# Fitting a nanobody to a strand and a helix of a MoaD/ThiS family protein

A site that mixes polar and nonpolar groups is hard to cover, because a binder must bury the greasy ones without leaving the others stripped of water and unpartnered. The target here, a bacterial MoaD/ThiS family protein, presents a strand with backbone groups available for hydrogen bonding, a loop rich in polar residues, and a helix on which a methionine lies beside two lysines. All structures and binding outcomes described here are computed, and none is measured.

Target sequence: MHDGSKTIRVTVRLFTGLDKDVGEVGQNPRDGITLNLPKGTRLRKLTKMLDLPDRYSLAYFVNGKQVGLLRKLRDGDEVACLRPSAGG

Starting nanobody (VHH): QVQLVESGGGLAKPGGSLRLSCVATGTLYRVLLKGWYRQAPGKDRELVAEIFRSGIKNYADSVKGRFTISRDDAKNAVYLQMSDLKSEDTAVYYCNILDLYPKGSGYDSVLYWGQGTRVTVSS

Structure prediction before any mutation:
């Protein structure tokens, strides 16, 4: 674990159309968003920063495991955000 | 380059008020978050208040009801109105701004920090 007084870097990938709500990227939604965050930041704070629509109804994964909004993020975490399936 | 310039610190008596200002120079793309942190001698830097792009505000428990964060997006500024000051509020106060900018086919971010402004509350 790195020194706890600093920042962490996380990568967020938005799927199921969510990338349009953060701003026009114009390319591949899989390319993601790299955020430099204070150590101790929880997933809920990240969703507020990105102002994700319906953020309490989205599915969230960190490093491939589904998690809740209180998950504390760590340096190098890969976060995926998806709308629940509704038949695509 | 972006630089954050804090002002408004100084000496206050217990129960007094100060207003901190932080203004960014340069170009910001999409500001996600603005905040104030403080660091007292011998302690870790701690969150005091923050304001999200959406307008949602968050405060440390120790300052709720006494401090108010606000912003002026046209000036790339963030403010901290401090009221009912206590000796425990003595610290160097730092602003920060998280900016999201395009990079490649995605986005990257920068967390900018100011140089700090000293607040001393003494009886």

Numbering runs sequentially along each chain and follows no antibody scheme. In the starting model, the binder's CDR3 pairs with the target backbone at G32, T34 and N36, while CDR1 and CDR2 cover the helix at K45, K48 and M49. Substitutions always refer to the binder. Each variant is built on the running best, initially the starting design, and is carried forward only if it ranks higher.

## L32→F

L32→F merits a look, because it severely impairs predicted binding. Binder L32 in CDR1 lies against target M49, whereas the variant has no reliable pose. Phenylalanine is also hydrophobic, so its larger, rigid shape is the likely difficulty.

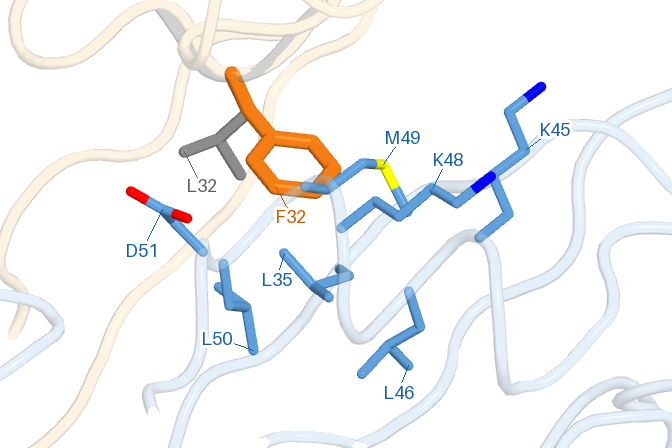
L32→F overlaid on the earlier pose near target K45, K48 and M49, with the old side chain gray, the new one orange and target residues blue. These views use one predicted model apiece and draw its polar contacts as dashes; some don't hold up in repeat predictions, and the text doesn't count them.

## L33→V + I56→S + S105→G

When L33→V + I56→S + S105→G is introduced, predicted binding weakens. Valine preserves the CDR1 contact with target M49, and CDR2 position 56 stays peripheral. In CDR3, glycine loses the hydrogen bond that S105 makes to target D31, a plausible cost, though not one tested alone.

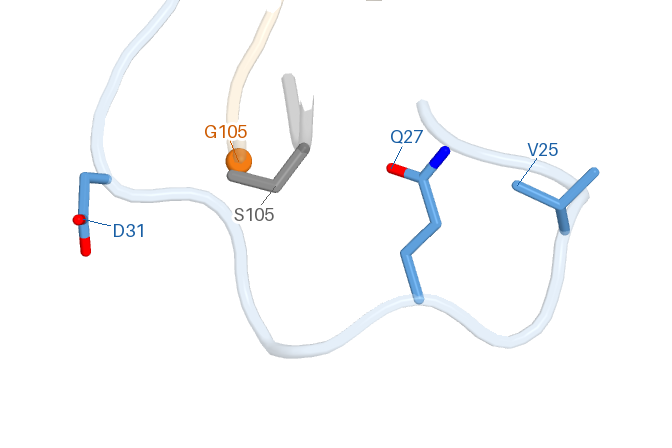
S105→G with target V25, Q27 and D31.

## R30→Y + S105→P + V110→P

Predicted binding by the R30→Y + S105→P + V110→P variant resembles that of the running best, though the pose differs. Binder position 30 trades a hydrogen bond to the backbone of target V22 for one to that of D51, and rests on P53. Neither CDR3 proline holds a contact. Gains and losses may cancel, and the variant is set aside.

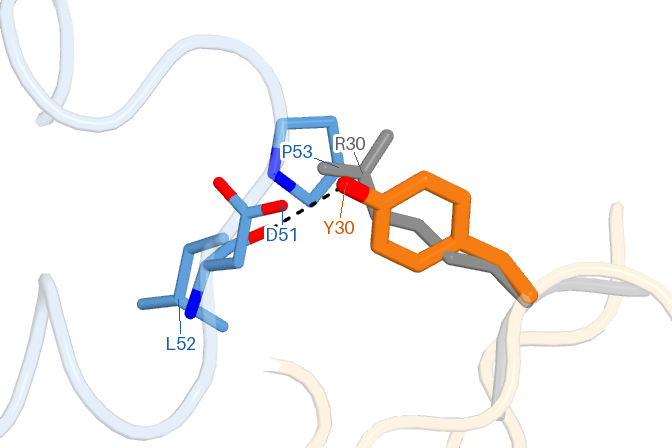
R30→Y, with the old binder overlaid on the new pose, beside target D51, L52 and P53.

## F52→L

F52→L deserves attention, as it sharply reduces predicted binding. Binder F52 in CDR2 spans target K45, K48 and M49; with leucine, no dependable complex emerges. Lysines have long hydrocarbon stems, and a short, branched side chain probably covers these and the methionine less well than a ring.

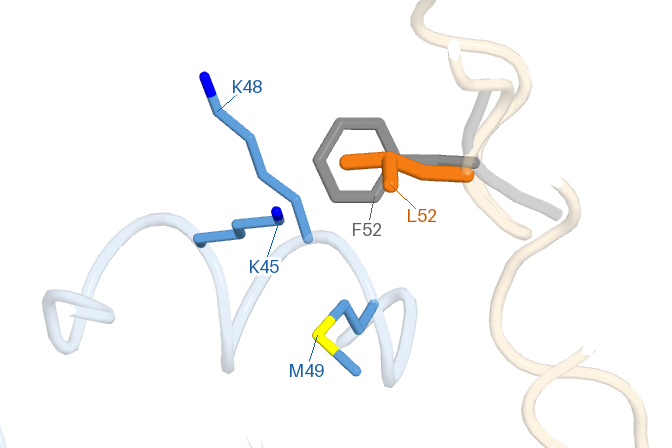
F52→L with target K45, K48 and M49.

## L32→Y

Introducing L32→Y greatly weakens modelled binding. The leucine's contact with target M49 gives way to an uncertain pose. A second aromatic replacement thus suggests limited room at this position.

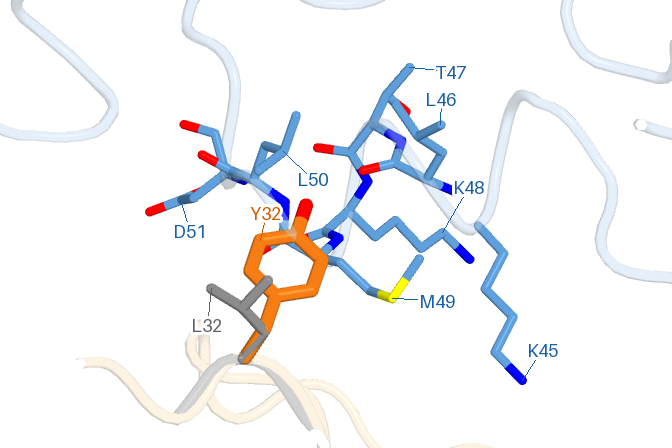
L32→Y overlaid on the earlier pose near target K48, M49 and L50.

## L32→K + E50→F + S109→N

The L32→K + E50→F + S109→N variant trails the running best by far in predicted binding, and lacks a credible pose. It puts a charge where leucine meets target M49, removes the CDR2 salt bridge from E50 to target K45, and enlarges the CDR3 serine bonded to target T34 and N36. Any of these could be responsible.

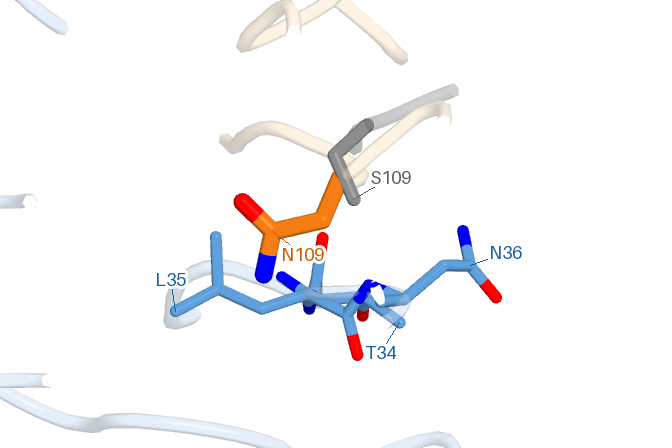
S109→N overlaid on the earlier pose beside target T34, L35 and N36.

## F52→D

F52→D is worth examining, because it badly impairs predicted binding. An acid might seem suited to target K45 and K48, yet the model finds no settled arrangement. Charge apparently cannot replace the ring's coverage of those lysines and M49.

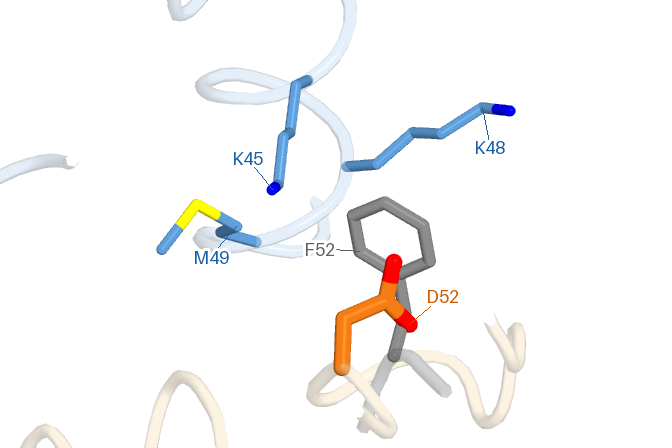
F52→D with target K45, K48 and M49.

## N58→D

When N58→D is introduced, predicted binding improves. Binder N58 in CDR2 has no lasting target contact, but aspartate forms a salt bridge with target K48. The two side chains are nearly the same size, so the gain probably comes from charge, added here without sacrificing any packing. This variant becomes the running best.

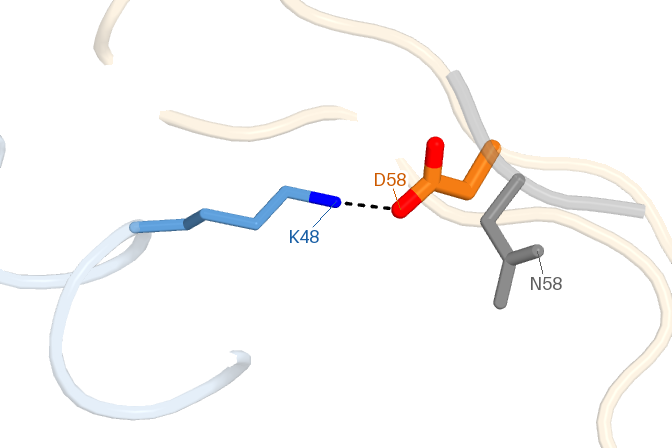
N58→D with target K48.

## R30→V + G104→R + S109→H

Computed binding by the R30→V + G104→R + S109→H variant falls far below that of the running best, with no trustworthy pose. Binder R30 only grazes target V22 and E24 in the parent, and G104 has no regular partner. Crowding at S109, which lies along target T34 to N36, is therefore a reasonable but unproven explanation.

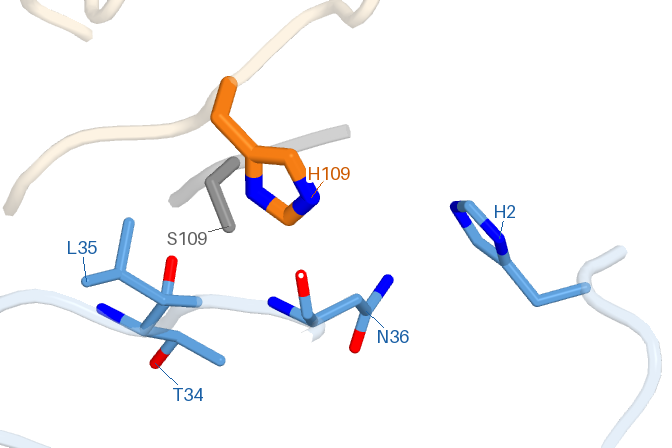
S109→H with target T34, L35 and N36.

## F52→Y + S109→E + L111→D

F52→Y + S109→E + L111→D is of interest, because it strongly impairs predicted binding. No convincing complex remains. Besides adding a hydroxyl to the ring on the target helix, it places acids against the target strand and where CDR3 L111 covers target P38. Burying those charges could be costly.

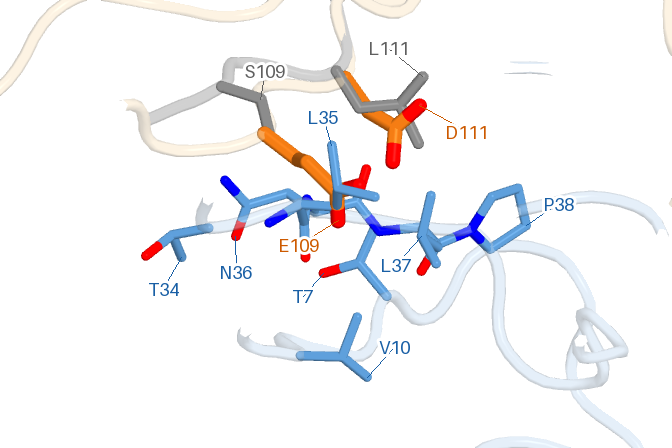
S109→E and L111→D overlaid on the earlier pose along target T34, L35, N36 and P38.

## L33→R + F52→N + L98→K

With L33→R + F52→N + L98→K in place, predicted binding is much weaker and the pose is unresolved. All three original side chains, including L98 in CDR3, touch target M49. Their replacements remove nonpolar cover and bring two positive charges toward a lysine-bearing helix, both likely penalties.

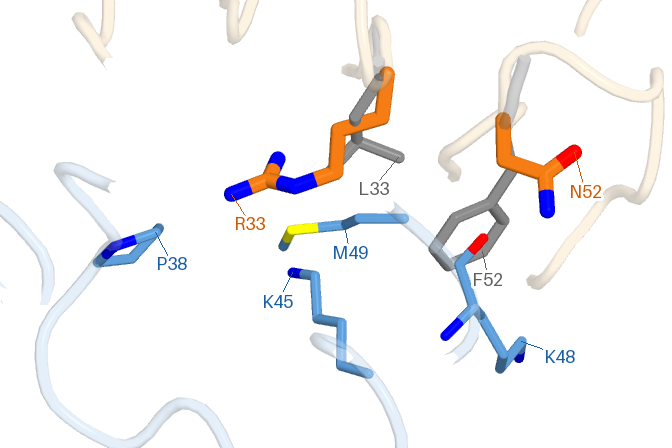
F52→N and L33→R overlaid on the earlier pose near target K45, K48 and M49.

## F52→N + D58→S + L100→F

The F52→N + D58→S + L100→F variant lags far behind the running best in modelled binding and cannot be placed reliably. It gives up the ring on the helix and the salt bridge to target K48, and enlarges a CDR3 leucine resting on target I33. The individual costs cannot be separated.

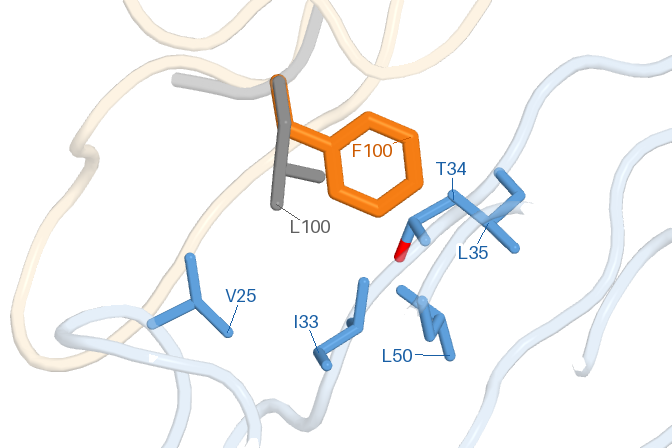
L100→F overlaid on the earlier pose near target V25, I33 and L35.

## L33→V + P102→R + S105→H

L33→V + P102→R + S105→H merits a look, because it improves predicted binding. V33 still meets target M49, and R102 in CDR3 brushes target E24, where proline had no stable contact. H105 replaces the serine's hydrogen bond to target D31 with backbone pairing to target R30 and D31, and lies against the former. L33→V also appeared in a weaker variant, which points tentatively to the CDR3 changes. All three are carried forward.

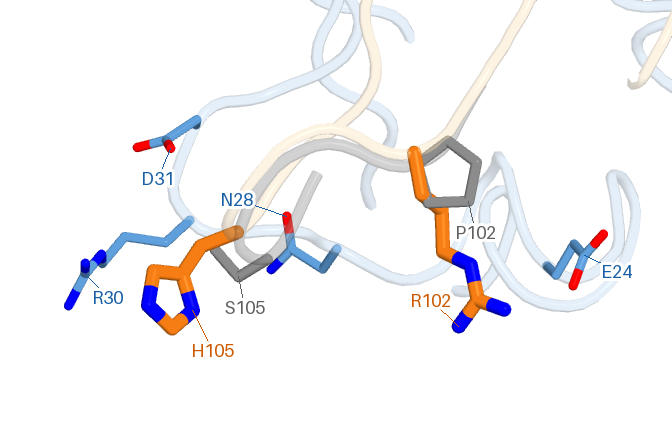
S105→H and P102→R with target E24, N28, R30 and D31.

## Y29→S + F52→Y

When Y29→S + F52→Y is introduced, predicted binding declines. CDR1 position 29 stays clear of the target, Y52 still covers target K45, K48 and M49, and binder Y107 gains contact with target G26. These contacts do not explain the decline, but they show that tyrosine at 52 can preserve a pose.

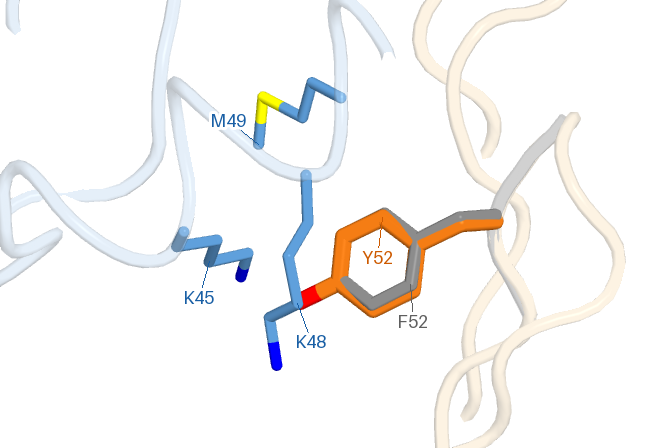
F52→Y with target K45, K48 and M49.

## S54→L

Predicted binding by the S54→L variant trails that of the running best. Leucine in CDR2 presses on target D51, which serine only skims, and binder R53 gains a salt bridge to the same residue. More contact is not necessarily better: shielding a carboxylate from water with a greasy group may cost more than it returns.

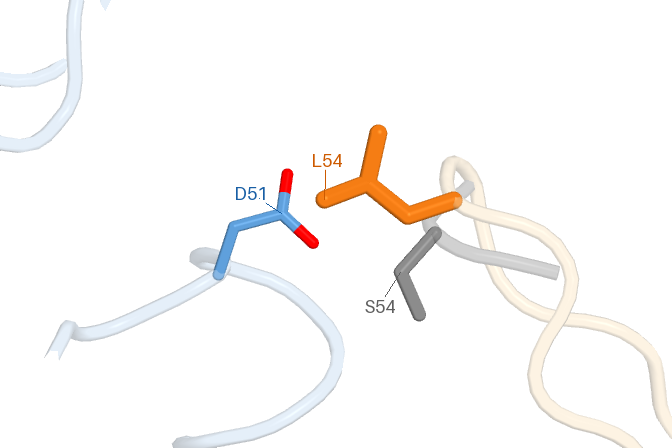
S54→L with target D51.

## F52→Q + V110→Y

F52→Q + V110→Y deserves attention, as it greatly reduces predicted binding and leaves the pose in doubt. A polar amide replaces the ring over target K45, K48 and M49, consistent with earlier losses there. The bulky tyrosine, where V110 lightly touches target N36, may also contribute.

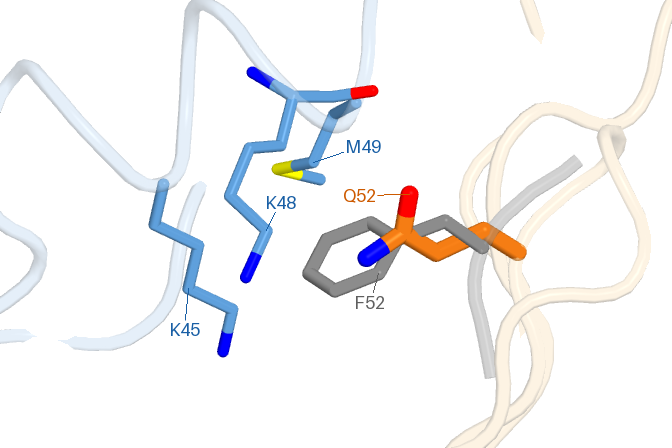
F52→Q with target K45, K48 and M49.

## L98→N + D108→H

Adding L98→N + D108→H strengthens predicted binding. Binder N98 keeps the contact with target M49 and adds a hydrogen bond to the backbone of target N36. H108 in CDR3 stays against target T34 but loses the aspartate's salt bridge to target R9. Framework Y37 gains contact with target P38, while binder S109 loses two hydrogen bonds but keeps its backbone pairing. An amide plausibly suits this border between helix and strand, although neither substitution is tested alone. The pair joins the running best.

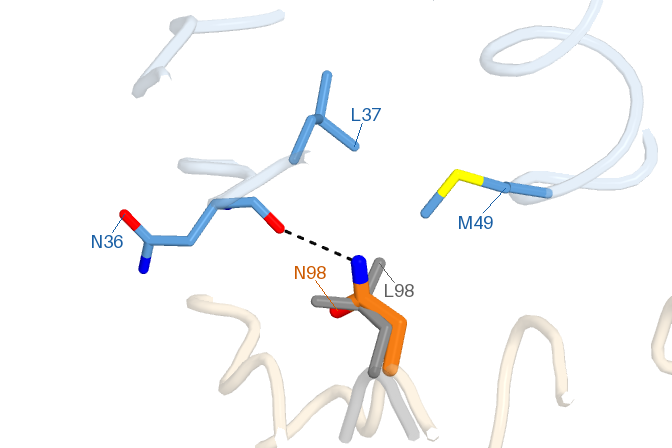
L98→N with target N36, L37 and M49.

## R30→G + F52→M

The R30→G + F52→M variant falls short of the running best in computed binding. Glycine loses the hydrogen bond from binder R30 to the backbone of target V22. Methionine reaches target K48 and M49 but not K45, so a long nonpolar chain seems to mimic the ring only in part. Either loss could matter.

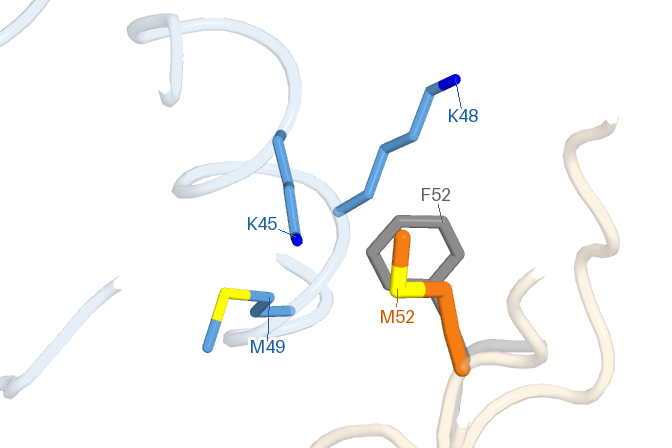
F52→M with target K45, K48 and M49.

## I56→T + N96→W

I56→T + N96→W is worth examining, because it impairs predicted binding. Threonine loses faint contacts with target K48 and R55. Tryptophan, at the base of CDR3, lies on target P38 and K45, whereas asparagine merely grazes P38, but binder Y37 loses its hydrogen bond to K45. The large ring may disturb that polar pairing.

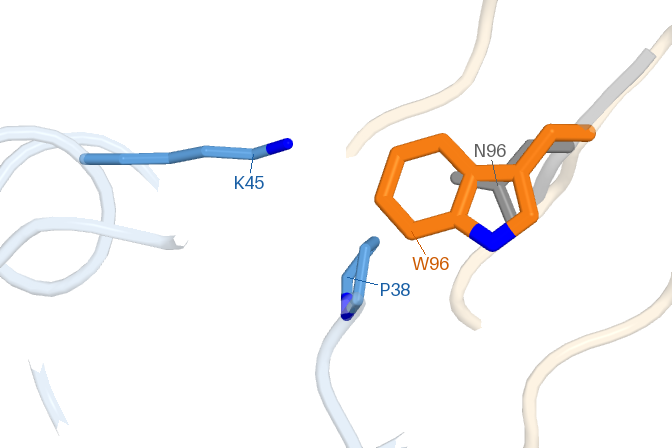
N96→W with target P38 and K45.

## What the target wants from a binder

The best design overall carries L33→V + N58→D + L98→N + P102→R + S105→H + D108→H. Its predicted binding is far better than that of the start, and its interface is modelled with confidence.

Final sequence: QVQLVESGGGLAKPGGSLRLSCVATGTLYRVLVKGWYRQAPGKDRELVAEIFRSGIKDYADSVKGRFTISRDDAKNAVYLQMSDLKSEDTAVYYCNINDLYRKGHGYHSVLYWGQGTRVTVSS

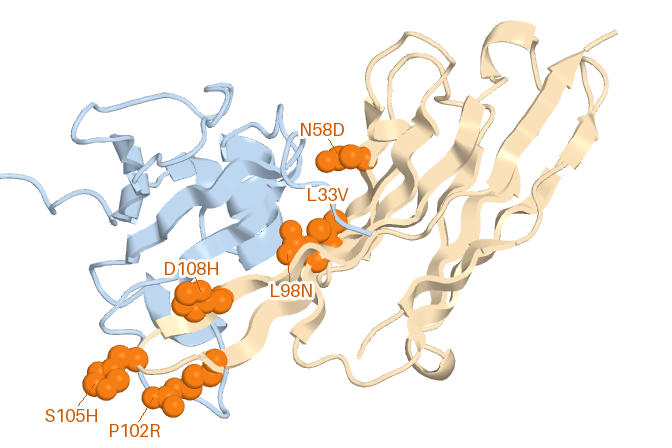
The whole final complex, with the target pale blue, the binder pale orange and side chains that differ from the start as orange spheres.

On the helix, the predictions favor nonpolar cover bordered by polar partners. Binder L32 and V33 meet target M49, and F52 spans it and both lysines; no variant replacing L32 or F52 matches its parent. The acids E50 and D58 pair with target K45 and K48, respectively, and binder Y37 adds a hydrogen bond to K45.

Along the strand, the models favor backbone pairing through binder Y107 and S109, with a small side chain at 109, although its replacements all come with other substitutions. Binder N98 links the strand to the helix, while L111, Y37 and W113 cover target P38. At the loop, the favored design has R102 hydrogen-bonded to target Q27 and H105 paired with the backbone of target R30 and D31.

The predictions argue against aromatics at binder position 32, short or charged replacements for F52, and leucine against target D51. Less certainly, they disfavor positive charge around target M49 and bulk that disturbs the polar partners of target K45.